The target was an acyl-CoA thioesterase from Coriobacteriia, possibly a single domain of it, and the binder was a 119-residue nanobody, numbered sequentially along its chain.

Target sequence: MIGCYDIDVRYGETDSMGVVYHGNYALYFEDARTKFLAELGFSYADMERDGLMAPIVELNVSYRTPLRYGDVARVVVYISKLTPVRVTYAYEVYRKGMDVASEKPCATGETTVCCVDASTFQPVSMKRATPALYERYVQAKRDADAQRGAEGSGVSSCGRGERNGVAQS

Starting nanobody: EVQLLESGGGLVQPGGSLRLSCAASGRSISGFILAWFRQAPGKERELVSEIDSEGDTDYADSVKGRFTISRDNSKNTLYLQMNSLKPEDTAVYYCNALGADRGGLREYWGQGTLVTVSS

A model of the two together, with the target as the first chain:
Amino acid sequence: MIGCYDIDVRYGETDSMGVVYHGNYALYFEDARTKFLAELGFSYADMERDGLMAPIVELNVSYRTPLRYGDVARVVVYISKLTPVRVTYAYEVYRKGMDVASEKPCATGETTVCCVDASTFQPVSMKRATPALYERYVQAKRDADAQRGAEGSGVSSCGRGERNGVAQS
Amino acid sequence: EVQLLESGGGLVQPGGSLRLSCAASGRSISGFILAWFRQAPGKERELVSEIDSEGDTDYADSVKGRFTISRDNSKNTLYLQMNSLKPEDTAVYYCNALGADRGGLREYWGQGTLVTVSS
Repeated sequence: MIGCYDIDVRYGETDSMGVVYHGNYALYFEDARTKFLAELGFSYADMERDGLMAPIVELNVSYRTPLRYGDVARVVVYISKLTPVRVTYAYEVYRKGMDVASEKPCATGETTVCCVDASTFQPVSMKRATPALYERYVQAKRDADAQRGAEGSGVSSCGRGERNGVAQS
Repeated sequence: EVQLLESGGGLVQPGGSLRLSCAASGRSISGFILAWFRQAPGKERELVSEIDSEGDTDYADSVKGRFTISRDNSKNTLYLQMNSLKPEDTAVYYCNALGADRGGLREYWGQGTLVTVSS
């Protein structure tokens, strides 16, 4: 599965130069990841009630073109790496209206998440602790790998059918 | 606090085998997720294999079927058996441990051991 989520850039997320403050990209990633997880039928709140937590153990962001107030951030998200104990999400941030098949993203990033027991903070295998979620992650990664490999672009499904500014108004 | 010490690296011909060891000290790592990473010259560090506290394993596609990760909790030691070695396996191999320690989730790294595969 490749997720594609539109997020309105808020005035409070921009700095004095009118561009999104670099730290707020992590919040766009979190929003997209939460929506991605919800599409799989899961929430972090439900996991916490079940005695699990999903701390981030690594975050990487690369910035190319700034977003501004008035833009809509189009966040593409998919699972790039998966083991029973670690999930890596990859993100590509576009401005809505860009041709995602031919244009470079405004920013890219990755988050790596580890599943832990909430009371001990010990890492646990998702295969054992939340097998239904793990099976959905495996399938979502397989589908994303197949789609990205077949089309040669990891984002072509998200931007397929959008015209390069022709229908904008 | 955990200290990790790798051993068993060296020079080997293509098709050969090596066994890497990682001895842990400071505390038991039996509850930890253990892994091997590697870094080839000019490349990013990559996950080779990991093994959880219950013994379940996972492998990078590039090493699947040739490498075997294992752990011996009684010796506080992680192993990597590397068979059918290829020049592409040339890298510094790092031991990694991830677990709850001193009230937080902590990650520990060894110093690395060099594996060179060449004819």

The target site combined a largely nonpolar patch (Pro55, Val57, Cys114, Val116, Phe121, Pro123), the stretch from Leu82 to Arg86, and a loop leading to helical Lys127 and Arg128. All structures and binding outcomes were computer predictions, not measurements. Each variant was compared with the parent sequence, the best design up to that point.

## Variant 1

With p.Ala100Val and p.Leu105Phe in CDR3, the binder was expected to bind less tightly. Phe105 added target Pro55 and Val57 to leucine's contacts with Val116, Phe121 and Pro123. Val100 still touched target Phe121 but lost alanine's packing and backbone hydrogen bond with Gln122, a possible cost.

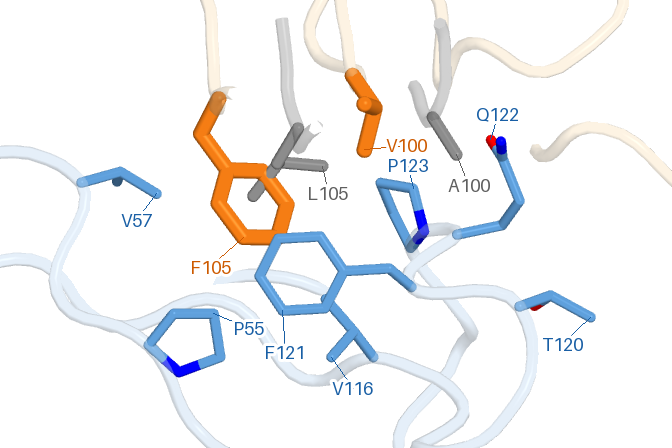
Mutations p.Ala100Val and p.Leu105Phe near target Phe121 and Gln122, with old side chains gray, new ones orange and target residues blue. Each close-up shows one of several predicted models, with close polar atoms joined by dashes; the text counts only contacts that most of the models share.

## Variant 2

The CDR3 variant p.Gly99Glu with p.Glu107Arg, modelled with the target, was seemingly a far weaker binder. No reliable complex emerged. Gly99 had only grazed the target, whereas Glu107 had formed a salt bridge with target Arg86. Arginine there might repel that partner, though neither mutation was tested alone.

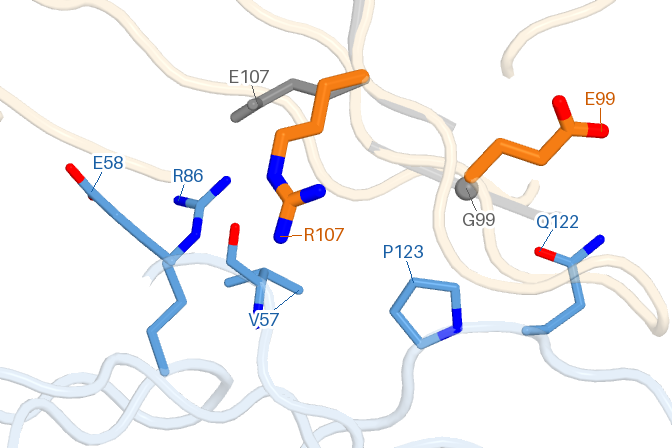
Mutations p.Gly99Glu and p.Glu107Arg, laid onto the parent's pose, near target Arg86, Gln122 and Pro123.

## Variant 3

The p.Asp52Ser variant was predicted to bind about as well as the parent sequence. This CDR2 position lost its salt bridge with target Arg128, and serine made no lasting contact. The bridge appeared dispensable, perhaps because binder Asp56 also paired with that arginine.

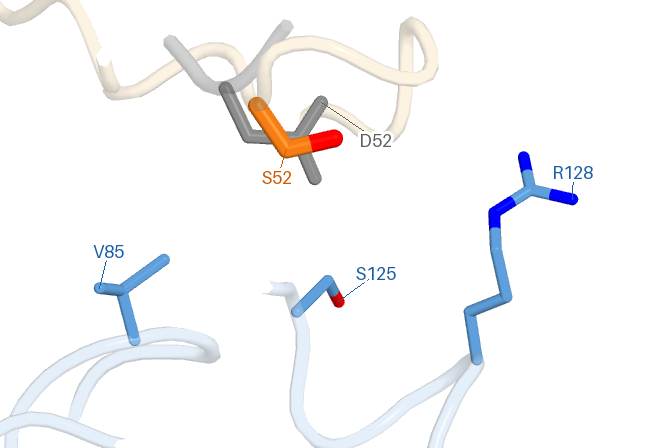
Mutation p.Asp52Ser near target Val85, Ser125 and Arg128.

## Variant 4

For p.Gly99Asp with p.Leu105Phe, computed binding was weaker than the parent's. Asp99 found no stable partner. Phe105 reached target Pro55, Val57 and Cys114 but left Pro123, while binder Ala100 shifted its packing from target Gln122 to Pro123. Again, the ring's wider reach came without an overall gain.

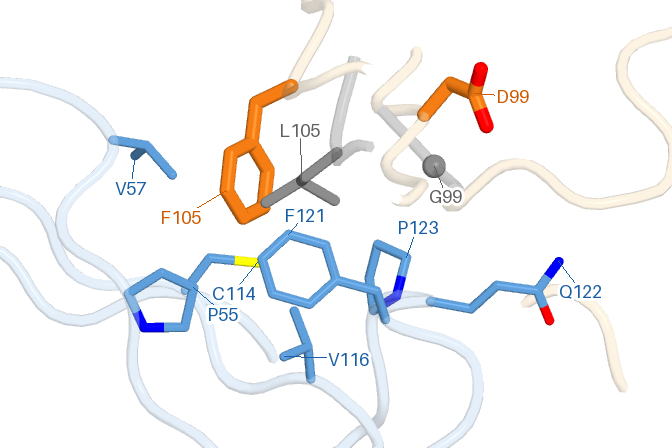
Mutations p.Gly99Asp and p.Leu105Phe near target Val57, Cys114, Phe121 and Pro123.

## Variant 5

With p.Gly31Asn and p.Leu105Trp, the binder was expected to bind less tightly. Asn31 in CDR1, like glycine, only brushed target Gln122. Trp105 kept leucine's contacts, adding target Pro55 and a hydrogen bond to the Phe121 backbone, but binder Ala100 stopped packing against target Gln122. The bulky ring may have disturbed the loop's fit.

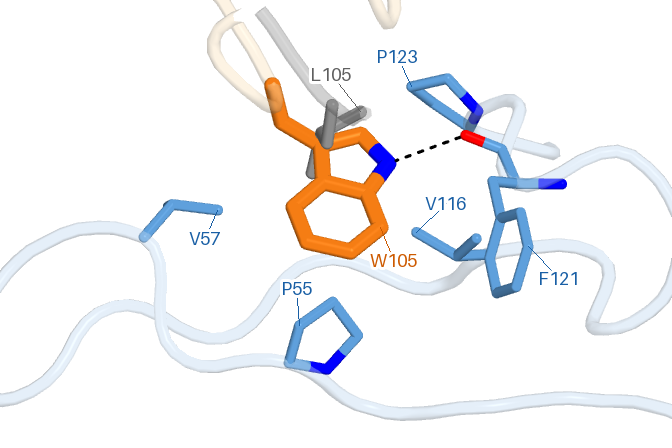
Mutation p.Leu105Trp near target Pro55, Val116, Phe121 and Pro123.

## Variant 6

Modelled in the complex, p.Leu105Ile was seemingly no different as a binder. Isoleucine kept leucine's contacts and added target Val57, suggesting that either aliphatic side chain suited this patch. Binder Ala100 lost its packing on target Gln122 here too, so that loss alone was unlikely to explain the earlier declines. The parent remained the starting sequence.

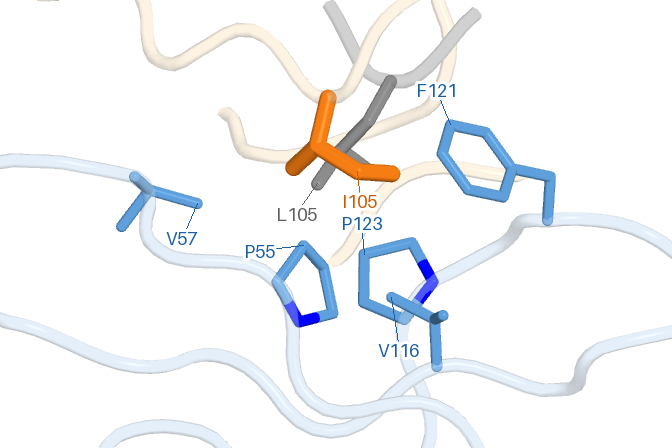
Mutation p.Leu105Ile near target Val57, Val116, Phe121 and Pro123.

## Variant 7

The p.Ile33Ser variant was predicted to bind more tightly than the parent sequence. In CDR1, isoleucine had rested against target Val85 and Pro123. Serine touched only Pro123, while binder Leu98 gained target Val57. The smaller side chain may have let neighbouring residues settle closer. This variant became the parent.

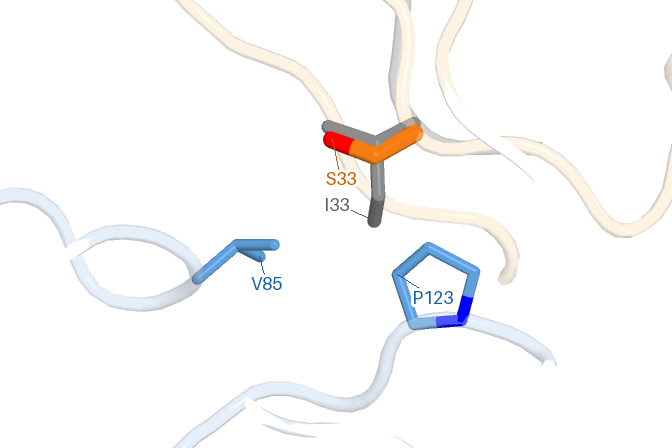
Mutation p.Ile33Ser near target Val85 and Pro123.

## Variant 8

For p.Ser33Trp, computed binding was much weaker than the parent's. Tryptophan met target Val85 instead of Pro123, and the binder shifted. Its Glu50 lost a hydrogen bond to target Thr83 and packing against Val85, while gaining contacts with Pro84 and Arg128. The space apparently could not hold so large a ring.

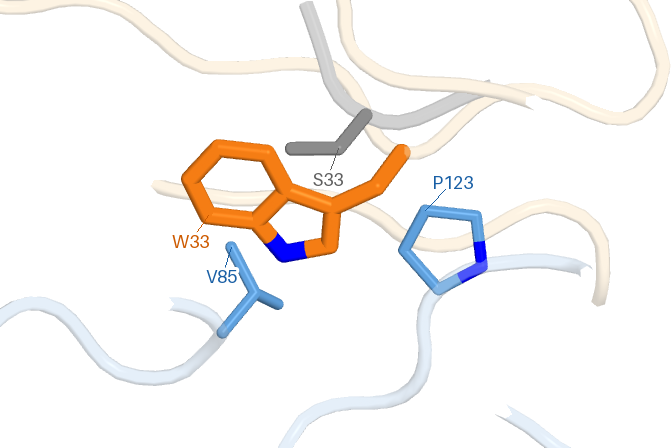
Mutation p.Ser33Trp near target Val85 and Pro123.

## Variant 9

With p.Glu50Asp, the binder was expected to bind far less tightly. Glu50 in CDR2 had hydrogen-bonded to target Thr83, packed against Thr83 and Val85, and formed a salt bridge with Arg86. Aspartate merely skimmed Thr83 and Pro84. Although equally charged, it was one methylene shorter and probably could not reach.

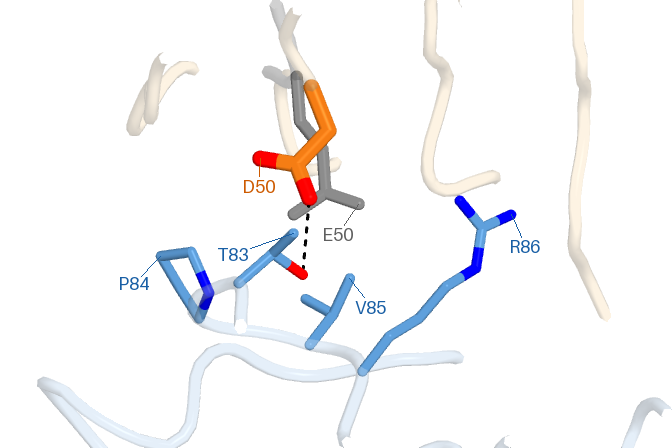
Mutation p.Glu50Asp near target Thr83, Val85 and Arg86.

## Variant 10

The modelled variant combining p.Asn96Lys and p.Leu105Pro was seemingly a far weaker binder. It had no dependable pose. Lysine replaced a CDR3 hydrogen-bond partner of target Arg86 with a like charge, and proline replaced the leucine covering the nonpolar patch while constraining the backbone. Either could have been responsible.

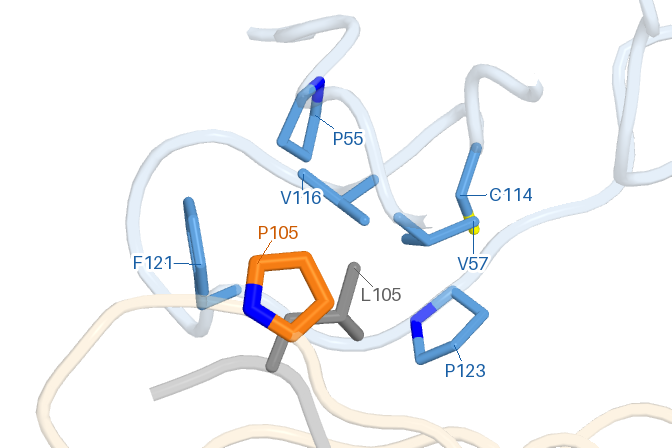
Mutation p.Leu105Pro near target Pro55, Cys114, Val116 and Pro123.

## Variant 11

The p.Asp52Ser variant, now alongside Ser33, was predicted to bind more tightly than the parent sequence. The salt bridge to target Arg128 again disappeared, and serine made only slight contact. However, binder Glu54 gained packing against target Val124 and a hydrogen bond to the Ser125 backbone, and binder Ser33 reached target Val85. Two small side chains may together have allowed a closer fit, which would explain why this mutation had been neutral with Ile33. It was carried forward.

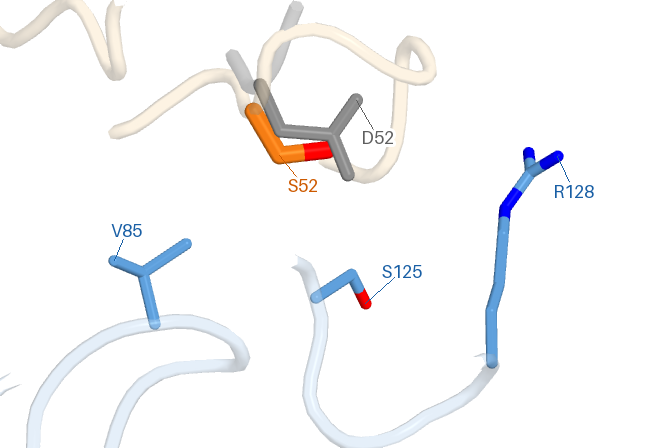
Mutation p.Asp52Ser near target Val85, Ser125 and Arg128.

## Variant 12

For p.Glu50Leu, computed binding was much weaker than the parent's. Leucine preserved packing against target Thr83 and Val85 but could form neither the Thr83 hydrogen bond nor the Arg86 salt bridge. Together with the aspartate result, this suggested that the position needed both length and a carboxylate.

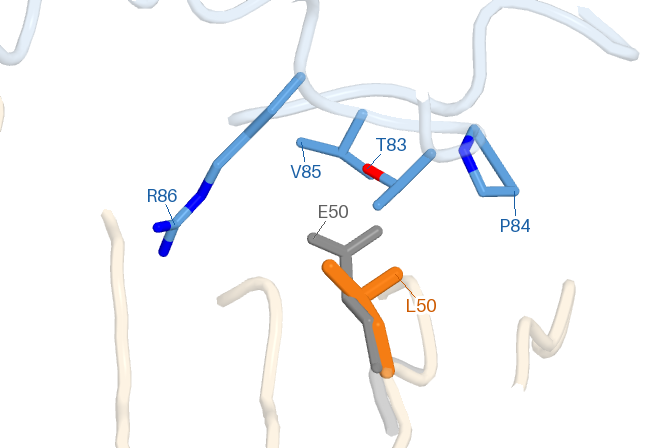
Mutation p.Glu50Leu near target Thr83, Val85 and Arg86.

## Variant 13

With p.Ser52Thr and p.Thr57Ile in CDR2, the binder was expected to bind less tightly. Thr52 packed against target Val85, which serine had only grazed, and position 57 traded a faint contact with target Pro84 for one with Lys127. Binder Glu50 and Glu54 lost packing against target Thr83 and Ser125, respectively. Added bulk may have displaced the loop.

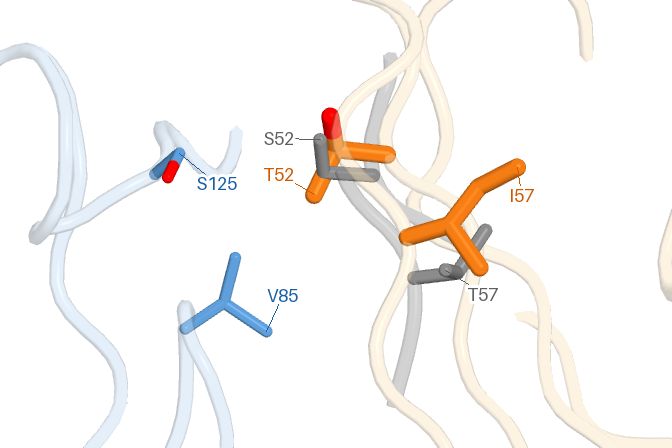
Mutations p.Ser52Thr and p.Thr57Ile near target Val85 and Ser125.

## Variant 14

The variant combining p.Gly31Pro and p.Asp58Tyr, modelled with the target, was seemingly a stronger binder. Pro31 packed against target Gln122, which glycine had hardly touched, and may have stiffened CDR1. Tyr58 in CDR2 kept aspartate's contact with target Thr83 but lost Pro84, and its ring may have suited this uncharged surface better. Their contributions were not separated, and both entered the parent.

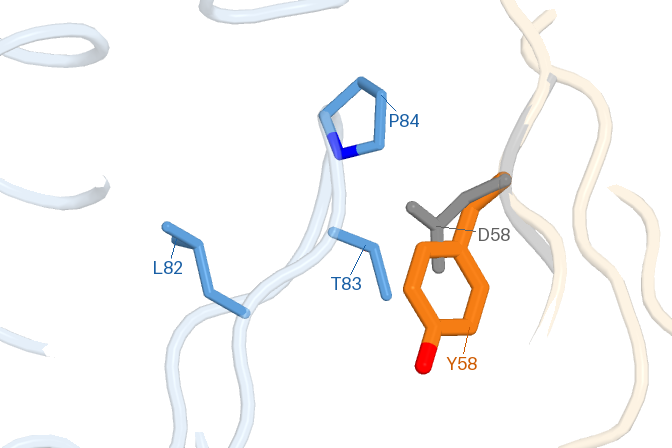
Mutation p.Asp58Tyr near target Leu82, Thr83 and Pro84.

## Variant 15

The p.Ala100Arg variant was predicted to bind about as well as the parent sequence. Arginine retained the packing against target Phe121 and Gln122 and the backbone hydrogen bond to Gln122, adding a hydrogen bond to the Thr120 backbone. Restraining a flexible side chain may have offset that bond. Alanine was retained.

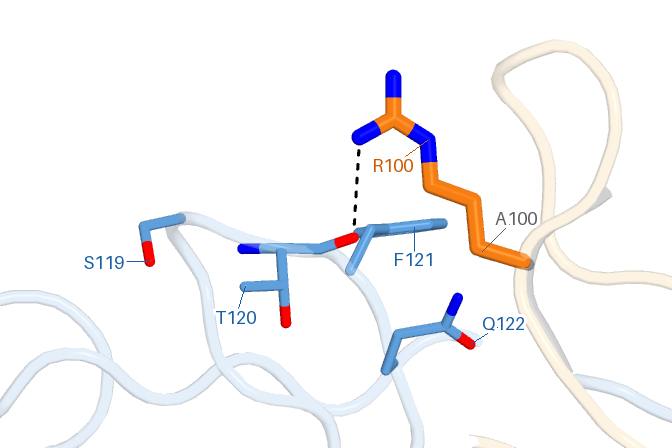
Mutation p.Ala100Arg near target Thr120, Phe121 and Gln122.

## Variant 16

For p.Glu54Asp with p.Ala100Tyr, computed binding was weaker than the parent's. Tyr100 reproduced alanine's contacts. The shorter Asp54 still packed against target Arg128 but lost Val124, Ser125 and glutamate's hydrogen bonds, and binder Asp56 lost its salt bridge to target Arg128. The contacts pointed toward position 54, without isolating it.

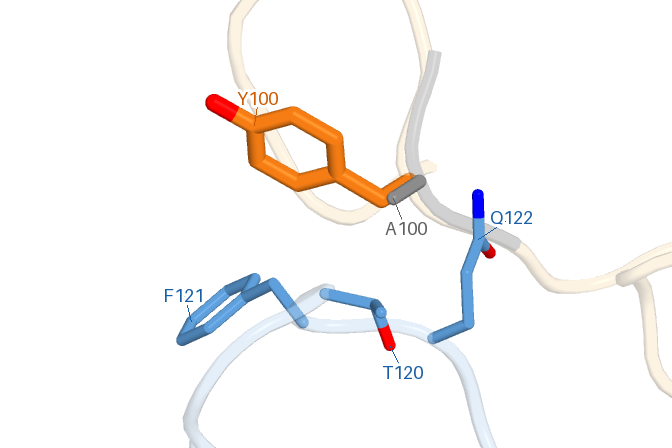
Mutation p.Ala100Tyr near target Thr120, Phe121 and Gln122.

## Variant 17

With the reversions p.Ser33Ile and p.Tyr58Asp, the binder was expected to bind far less tightly. Ile33 touched target Val85 and Pro123, as serine had, and Asp58 exchanged target Thr83 for Pro84 and a salt bridge with Lys127. Binder Glu54 gained a salt bridge with target Arg128 but lost Val124 and Ser125. The new charge pairs apparently could not compensate for a poorer fit.

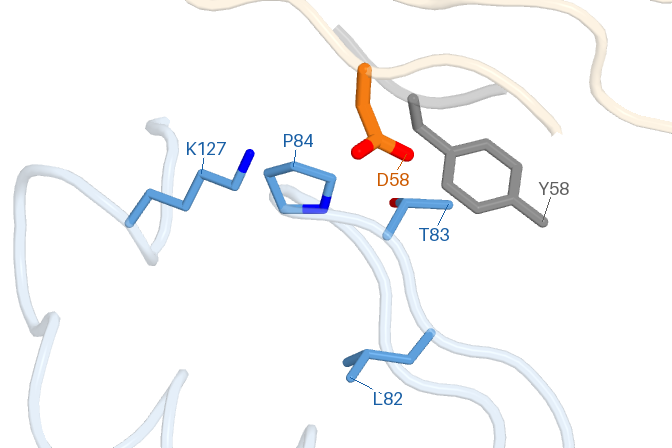
Mutation p.Tyr58Asp near target Thr83, Pro84 and Lys127.

## Final design

The best design was variant 14, carrying p.Gly31Pro, p.Ile33Ser, p.Asp52Ser and p.Asp58Tyr. Its interface was modelled with confidence, and it was predicted to bind far more tightly than the starting nanobody.

Final sequence: EVQLLESGGGLVQPGGSLRLSCAASGRSISPFSLAWFRQAPGKERELVSEISSEGDTYYADSVKGRFTISRDNSKNTLYLQMNSLKPEDTAVYYCNALGADRGGLREYWGQGTLVTVSS

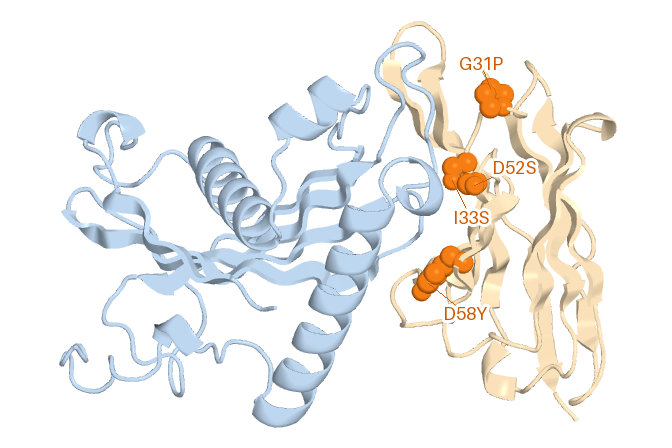
The final complex, with the target pale blue, the binder pale orange and side chains that differ from the start as orange spheres.

## What the predictions favored

Around target Thr83 and Arg86, the predictions favored a long acidic side chain, binder Glu50, supported by Asn96 and Glu107. Shortening Glu50 or removing its carboxylate was costly, and both variants placing a positive charge near target Arg86 fared badly, though each carried a second mutation.

Binder positions 33 and 52, facing target Val85, did best as serines together. Binder Glu54 and Asp56 then engaged the target from Val124 to Arg128, while Pro31 and Tyr58 were favored as a pair.

The nonpolar patch was served by binder Leu98 and by leucine or isoleucine at 105. No variant with an aromatic residue or proline at 105 matched its parent, although none was tested alone. Binder position 100 accepted alanine or arginine, both keeping the backbone hydrogen bond to target Gln122. Overall, the predictions favored preserving the Glu50 network, avoiding bulk at position 33, and fitting closely rather than simply adding contacts or salt bridges.